Substitutions in a minibinder designed against 4-carboxymuconolactone decarboxylase

Target, 4-carboxymuconolactone decarboxylase from Bacillota: MTNERYERGWEKLLEVDGDGGQRVMDSLSDIAPDLGKYIIEFTFGDIYSRDGLDLRQRELIAIASLTTQGGCEAQLNVHINAGLNVGLTAGEIVEALIQCAPYTGFPRVLNAVFEAKRIFKERHLI

Starting minibinder, 90 residues: SNNGANLTPEERAMIEMLIRLAKRRIAKLQAKLERTKGELVEVKAALEAAGGDKDPALRKERKRLQDIIINLKIQIKNVQNVLRYLQDLL

A model of the two together, with the target as the first chain:
Amino acid sequence: MTNERYERGWEKLLEVDGDGGQRVMDSLSDIAPDLGKYIIEFTFGDIYSRDGLDLRQRELIAIASLTTQGGCEAQLNVHINAGLNVGLTAGEIVEALIQCAPYTGFPRVLNAVFEAKRIFKERHLI
Amino acid sequence: SNNGANLTPEERAMIEMLIRLAKRRIAKLQAKLERTKGELVEVKAALEAAGGDKDPALRKERKRLQDIIINLKIQIKNVQNVLRYLQDLL
Repeated sequence: MTNERYERGWEKLLEVDGDGGQRVMDSLSDIAPDLGKYIIEFTFGDIYSRDGLDLRQRELIAIASLTTQGGCEAQLNVHINAGLNVGLTAGEIVEALIQCAPYTGFPRVLNAVFEAKRIFKERHLI
Repeated sequence: SNNGANLTPEERAMIEMLIRLAKRRIAKLQAKLERTKGELVEVKAALEAAGGDKDPALRKERKRLQDIIINLKIQIKNVQNVLRYLQDLL
């Protein structure tokens, strides 16, 4: 049923996504259980568990990637929250979004800034 | 999900394994929290012995340890919430 990649990934999921991550994985179990397994093992067990970058740095990259891609607001919501969970400040997240502007333009950055604003209000950071 | 009424034996075994992992994680985090609290006590005592908050390096270390403690408490709460959620599934 599980292996070292799964157990490592599950612990990393808790650290990054907090208490909501397990509920998301359970919500996939009736329609796409293997997708949940791939996310835990590959994303968290393999990629997020590599040396070289800490979780703050990894979430900055995730936030920037989703912002630049556009149309990923639900996943951007997840990863802005994850950034806060792993120790990024609201100011650091805003700086990362601003850093994207020269490379992706204002519309995608503005969409991301307003998503961040909603999260910061929910968490009472602003 | 029903509280255990519709769990297959395989689903129950998986939930029970995750509960064990969550308990182990909580124990490890609690141990680190206690060690970090001990370090903070030593730094606070060193600041008091030096006449208060006059040593910038000790003040910085106090802040660093306080931030780690806050984060550890958050992590423990998150895993405790997951543990409770998993137990409710049984």

The site comprised the target's largely helical N-terminal region from Met1 to Asp26, together with Leu84 to Thr89 and Arg123 to Leu125. All structures and binding outcomes described here were predicted computationally, and none was measured.

In the starting design, binder helix 2 placed Met14 and Met17 near the target's N terminus and Leu18, Leu21 and Ala22 against target Trp10, while binder Arg25 formed a salt bridge with target Glu15. From binder helix 3, Val82 and Leu86 reached the same tryptophan, and Tyr85 hydrogen-bonded to target Asp26. Each mutant was made from the best design so far and compared with it.

The first mutant was M14V/L21D. Binder Met14 had rested against target Thr2 and Tyr6, and binder Leu21 against target Glu7 and Trp10. In the presence of these substitutions, predicted binding appeared greatly diminished. The mutant could not be placed reliably on the target, so its contacts were unknown. Valine may have been too short to replace methionine, and aspartate would have brought a negative charge beside a glutamate and an aromatic ring, but the effects could not be separated.

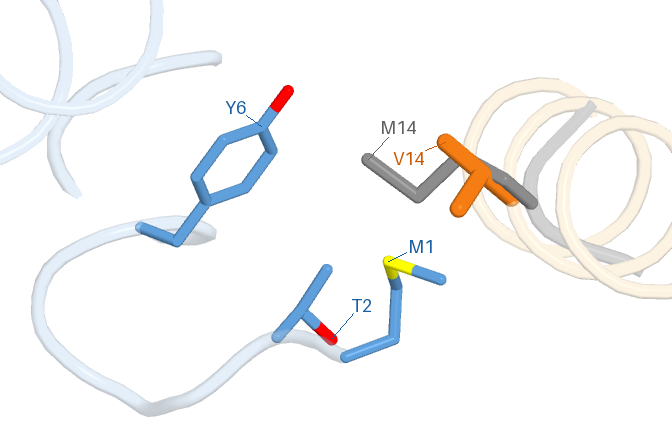
M14V laid onto the earlier design's pose, with the old side chain in gray, the new one in orange, and target Met1, Thr2 and Tyr6 in blue. Only one of the repeated predictions is pictured each time, with dashes for its possible hydrogen bonds; some don't hold up in repeat predictions, and the text doesn't count them.

L18K replaced a helix 2 leucine that had touched target Trp10. Taken alone, this variant was predicted to bind far more tightly than the starting design, and it was carried forward. Binder Lys18 lay against target Tyr6 and Trp10 and hydrogen-bonded to the tyrosine. Its methylene groups probably preserved the nonpolar contact while its amine reached a polar partner. Elsewhere, binder Lys63 and Asp67 engaged target Leu125, although binder Arg25 lost its salt bridge.

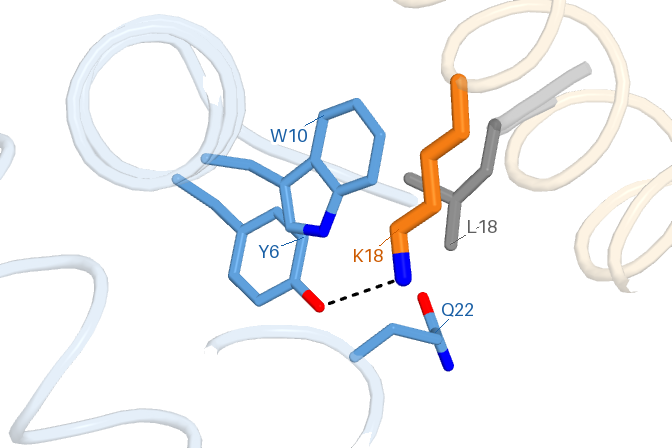
L18K with target Tyr6, Trp10 and Gln22.

Q75H altered a helix 3 glutamine that had contacted target Asn85 and hydrogen-bonded to its backbone. With Q75H, computed binding came out stronger than for the best design so far, and the substitution was kept. Binder His75 retained those interactions, added hydrogen bonds to the backbone of target Leu14 and Glu15, and leaned on the latter residue. The compact, polar ring plausibly helped by bridging separate segments of the target. Binder Arg25 also recovered its salt bridge with target Glu15.

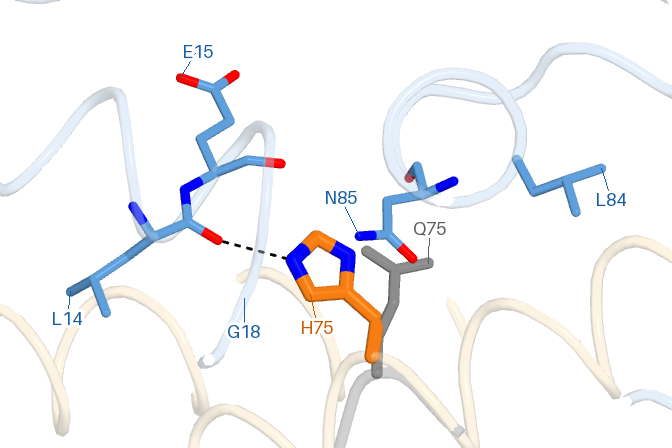
Q75H with target Leu14, Glu15, Gly18, Leu84 and Asn85.

K18T/I70Y changed the lysine beside target Tyr6 and Trp10 and a helix 3 isoleucine that had touched target Leu125. In the presence of this pair, modelled binding appeared diminished, and the mutant was set aside. Binder Thr18 still met target Trp10 but no longer reached Tyr6, while binder Tyr70 lay against target Arg123 and His124. Binder Val82 and Leu86 also lost contact with the tryptophan. The result fitted a need for a long, hydrogen-bonding side chain at position 18, although I70Y may have contributed.

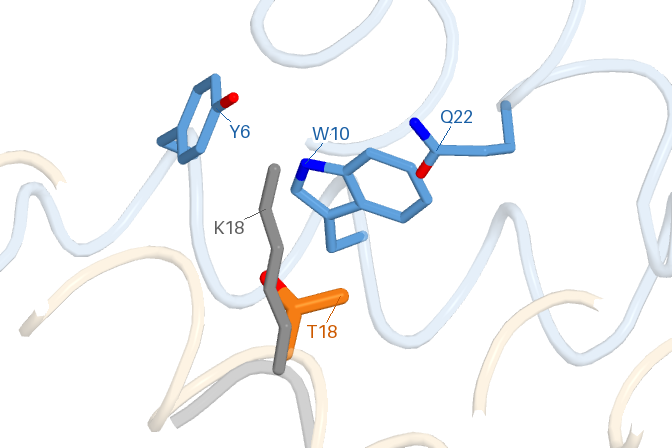
K18T with target Tyr6, Trp10 and Gln22.

In L21E/Y85W, the replaced leucine had contacted target Trp10 and Glu11, and the replaced tyrosine had lain on target Gln22 while hydrogen-bonding to Asp26. This variant was expected to bind far less tightly than the best design so far. No dependable model of the complex emerged. Glutamate may have been repelled by target Glu11, and tryptophan lacked the hydroxyl suited to target Asp26, so either change could have been responsible.

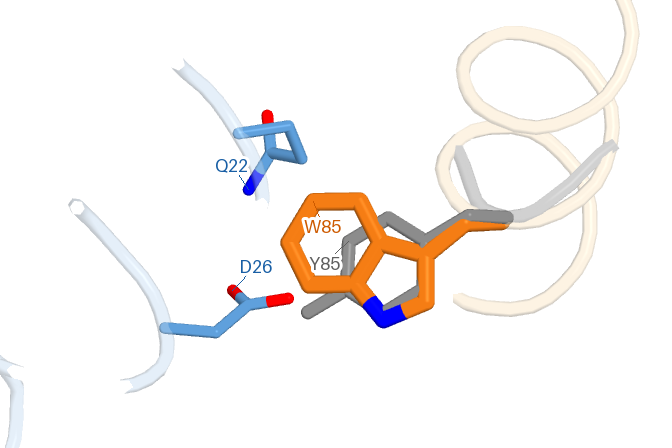
Y85W laid onto the earlier design's pose, with target Gln22 and Asp26.

R24K exchanged a helix 2 arginine that had formed a salt bridge with target Glu11. With R24K, predicted binding came out about equal to that of the best design so far, and arginine was retained. Lysine made the same salt bridge, suggesting that either positive side chain could serve this acidic patch.

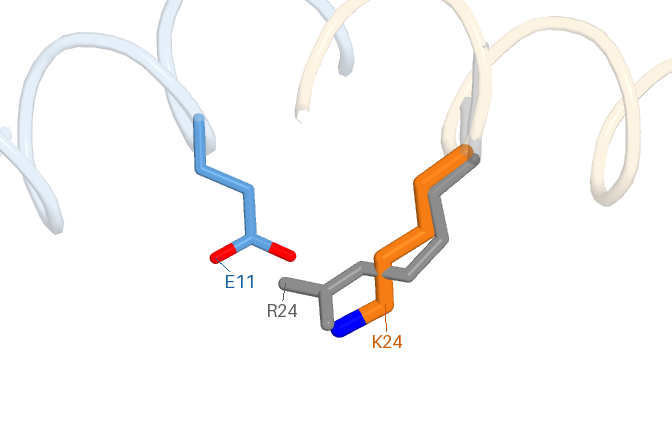
R24K with target Glu11.

N78D changed a helix 3 asparagine that had rested on target Asp19. In its presence, computed binding appeared essentially unaffected, and it was not adopted. Binder Asp78 touched target Gly18 and Asp19, bringing like charges close together. The added packing, or a new salt bridge between binder Lys28 and target Glu11, may have offset the repulsion.

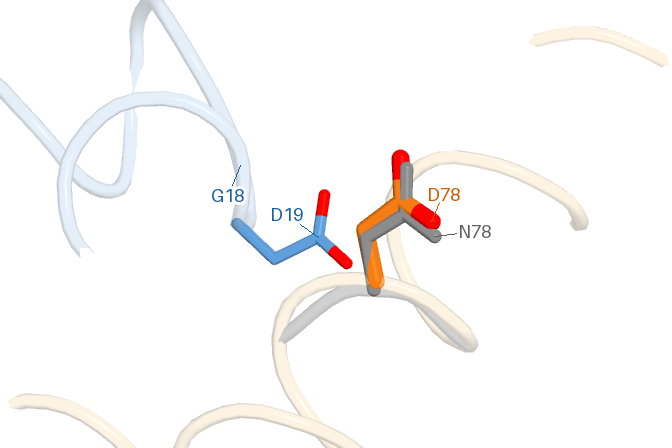
N78D with target Gly18 and Asp19.

L21K/L86K replaced leucines on helices 2 and 3 that had both touched target Trp10, the first also contacting target Glu11. The variant was predicted to bind much less tightly than the best design so far. Its position on the target was too uncertain for contacts to be assigned. Charged groups may have been costly to bury at these positions around the tryptophan, even with a glutamate nearby, but neither lysine was examined separately.

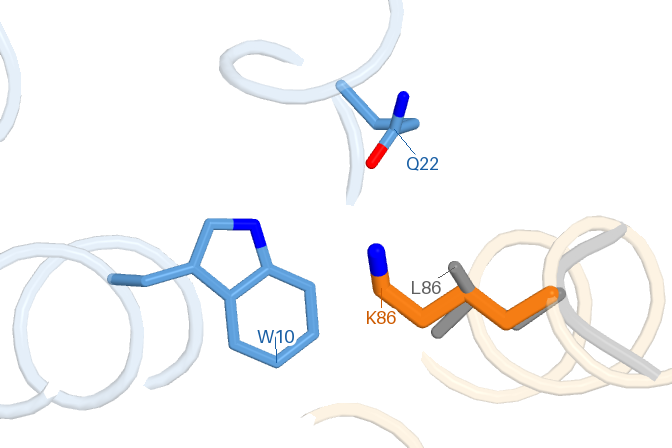
L86K laid onto the earlier design's pose, with target Trp10 and Gln22.

K63R altered a helix 3 lysine that had hydrogen-bonded to the backbone of target Leu125. With K63R, modelled binding came out level with the best design so far, which stayed unchanged. Arginine preserved the bond, so the two long donors seemed interchangeable here.

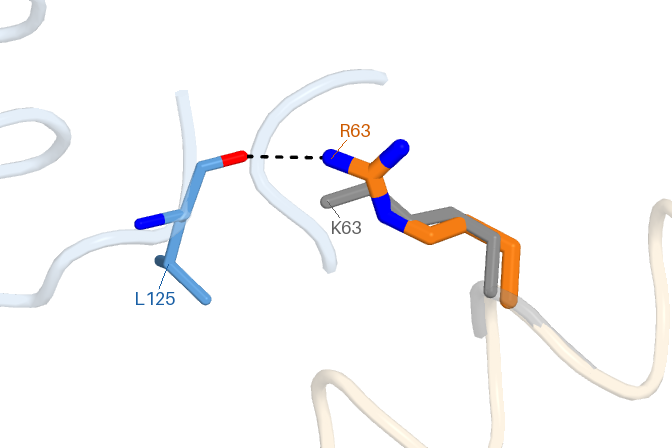
K63R with target Leu125.

L21V/R25V changed positions one turn apart on helix 2. Binder Leu21 had contacted target Trp10 and Glu11, and binder Arg25 had lain across target Leu14 and Glu15, forming a salt bridge with the latter. In the presence of both valines, predicted binding appeared enhanced, and this mutant became the best design so far. Binder Val21 touched target Glu7, Trp10 and Glu11, and binder Val25 kept the arginine's packing partners without the salt bridge. Nearby, binder Met17 reached target Tyr6, the backbone of binder Lys18 hydrogen-bonded to target Trp10, and binder Arg20 formed a salt bridge with target Glu7. Smaller nonpolar side chains may have let the helix settle more closely, although neither valine could be credited individually.

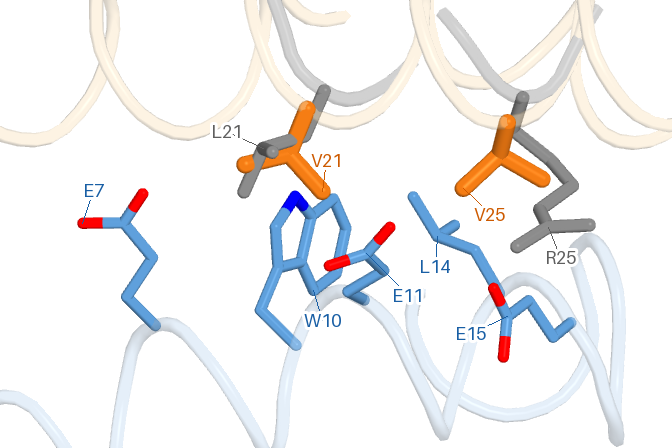
L21V/R25V with target Glu7, Trp10, Glu11, Leu14 and Glu15.

V79I enlarged a helix 3 valine that had only grazed target Leu14 and Gly18. Taken alone, the variant was expected to bind about as tightly as the best design so far, and valine was kept. Isoleucine made fuller contact with both target residues, but the extra packing apparently added little.

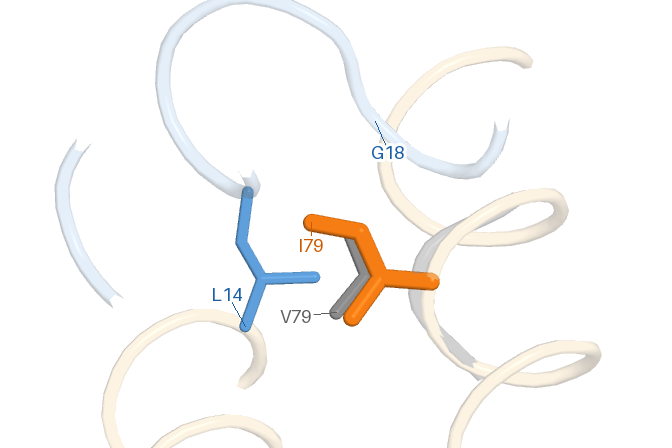
V79I with target Leu14 and Gly18.

I74L replaced a helix 3 isoleucine that had lain against target Arg123. With I74L, computed binding came out much the same as for the best design so far, and the substitution was not carried forward. Leucine met the same arginine, suggesting that this contact was insensitive to where the side chain branched.

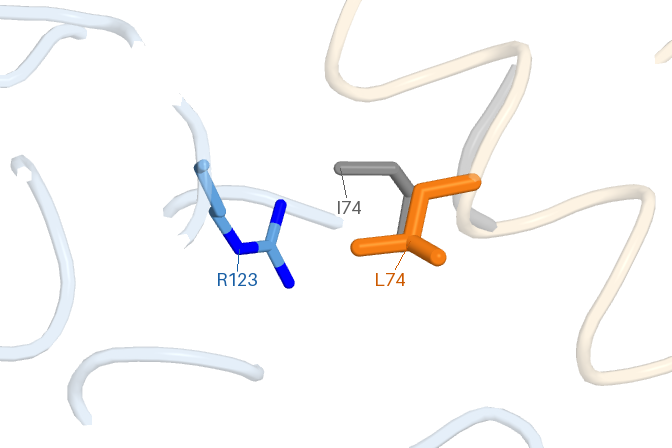
I74L with target Arg123.

I70L made the same exchange one turn earlier, where isoleucine had touched target Leu125. In its presence, predicted binding appeared largely unaffected, and isoleucine was retained. Leucine maintained the contact, probably by offering a similar nonpolar surface. Binder Lys63 lost its hydrogen bond to the target backbone without evident cost.

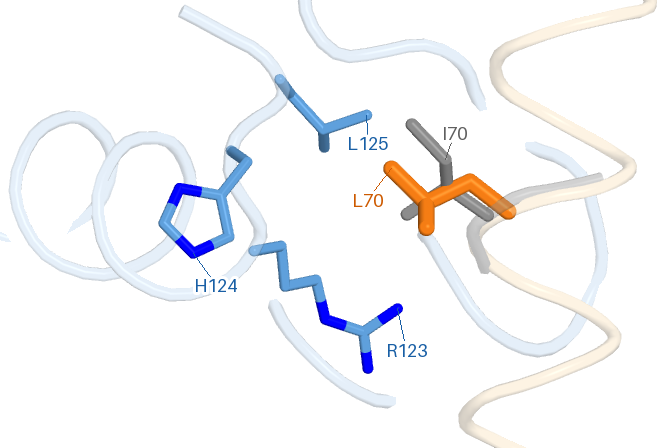
I70L with target Arg123, His124 and Leu125.

M17N/H75Y replaced a helix 2 methionine that had contacted target Thr2, Tyr6 and Glu7, along with the histidine that had bridged the backbone of target Leu14, Glu15 and Asn85. This variant was predicted to bind far less tightly than the best design so far. Binder Asn17 only brushed target Glu7, and binder Arg20 and Val21 lost their interactions with that glutamate. Binder Tyr75 hydrogen-bonded to the backbone of target Leu14, Glu15 and Val16, and still touched target Asn85 without bonding to it. Looser packing of helix 2, loss of the hydrogen-bonded bridge, or both may have accounted for the decline.

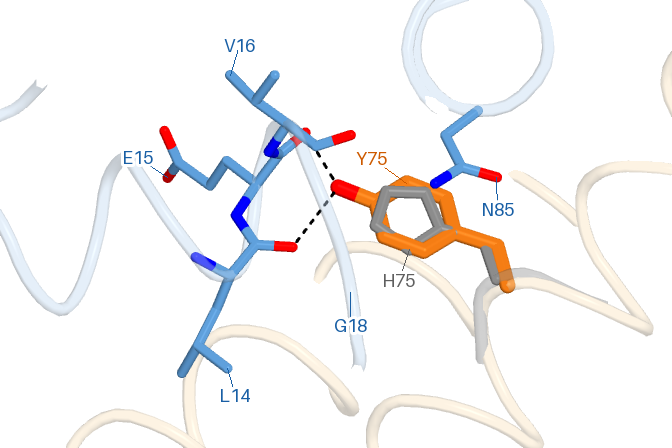
H75Y with target Leu14, Glu15, Val16, Gly18 and Asn85.

N78E changed the binder asparagine that had rested on target Asp19. With N78E, modelled binding came out about equal to that of the best design so far, and asparagine remained. Binder Glu78 touched target Gly18 and Asp19, hydrogen-bonded to target Asn85 and formed a salt bridge with target Arg123. Repulsion from the nearby aspartate may have cancelled these gains.

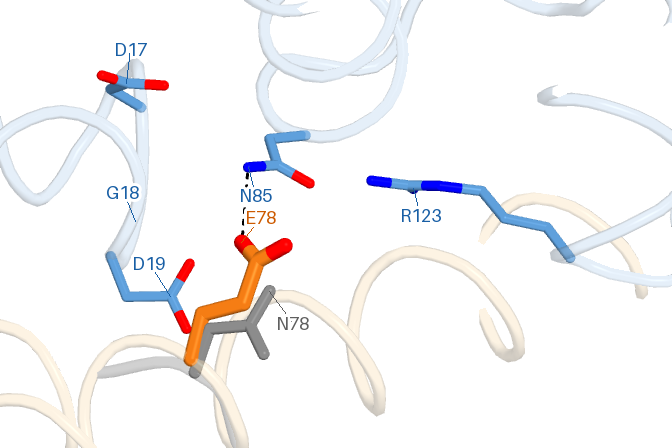
N78E with target Asp17, Gly18, Asp19, Asn85 and Arg123.

N71S shortened a helix 3 asparagine that had contacted target Leu84 and Leu125 and hydrogen-bonded to target Arg123. Taken alone, this variant was expected to bind roughly as tightly as the best design so far, and it was not adopted. Serine no longer reached target Leu125, and binder Lys63 lost its bond to that residue. The retained contact with target Leu84 and hydrogen bond to Arg123 were apparently sufficient.

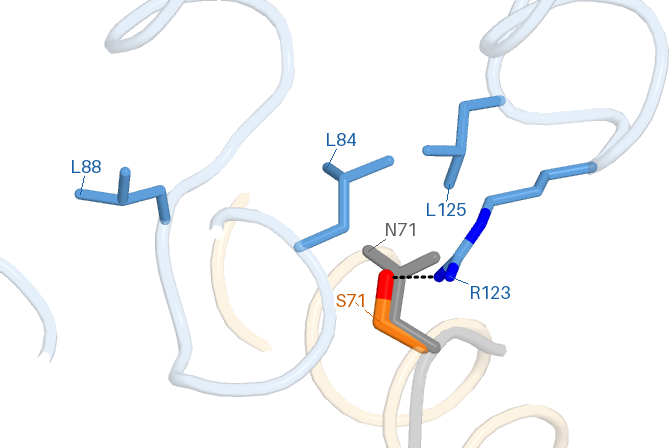
N71S with target Leu84, Leu88, Arg123 and Leu125.

The best design overall carried L18K/L21V/R25V/Q75H. It was predicted to bind far better than the starting design, and its interface was modelled with confidence.

Final sequence: SNNGANLTPEERAMIEMKIRVAKRVIAKLQAKLERTKGELVEVKAALEAAGGDKDPALRKERKRLQDIIINLKIHIKNVQNVLRYLQDLL

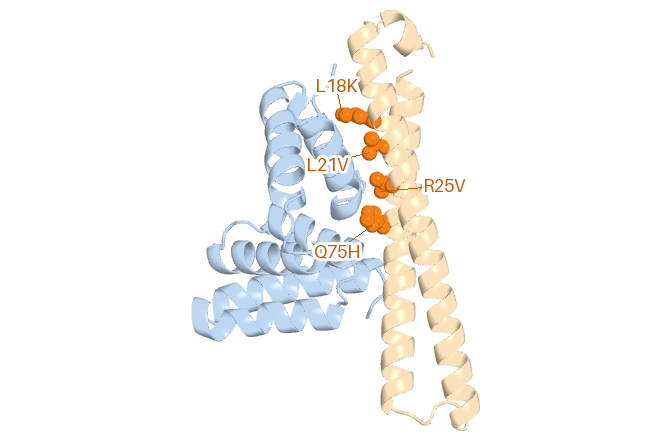
The whole final complex, with the target in pale blue, the binder in pale orange and the side chains that differ from the start as orange spheres.

On binder helix 2, the predictions favored close packing around target Tyr6 and Trp10. The clearest preference was for lysine at position 18, which combined a long aliphatic stem with a hydrogen-bonding tip. Valines at binder positions 21 and 25 were favored as a pair, alongside methionines at 14 and 17 that reached the target's N-terminal residues. Binder Arg20, Arg24 and Lys28 supplied positive charge opposite target Glu7, Glu11 and Glu15.

On binder helix 3, the predictions favored histidine at position 75, where it could hydrogen-bond to separate stretches of target backbone. The best design also kept binder Val82 against target Trp10 and binder Tyr85 bonded to target Asp26. Binder positions 24, 63, 70, 71, 74, 78 and 79 tolerated modest substitutions without predicted gain, even where contacts were added. The most consistent feature to avoid was a charge of either sign at binder position 21. Shorter side chains at 14, 17 and 18, tyrosine at 70 or 75, tryptophan at 85 and lysine at 86 also occurred in disfavored designs, although all these cautions, including that for position 21, rested on double mutants.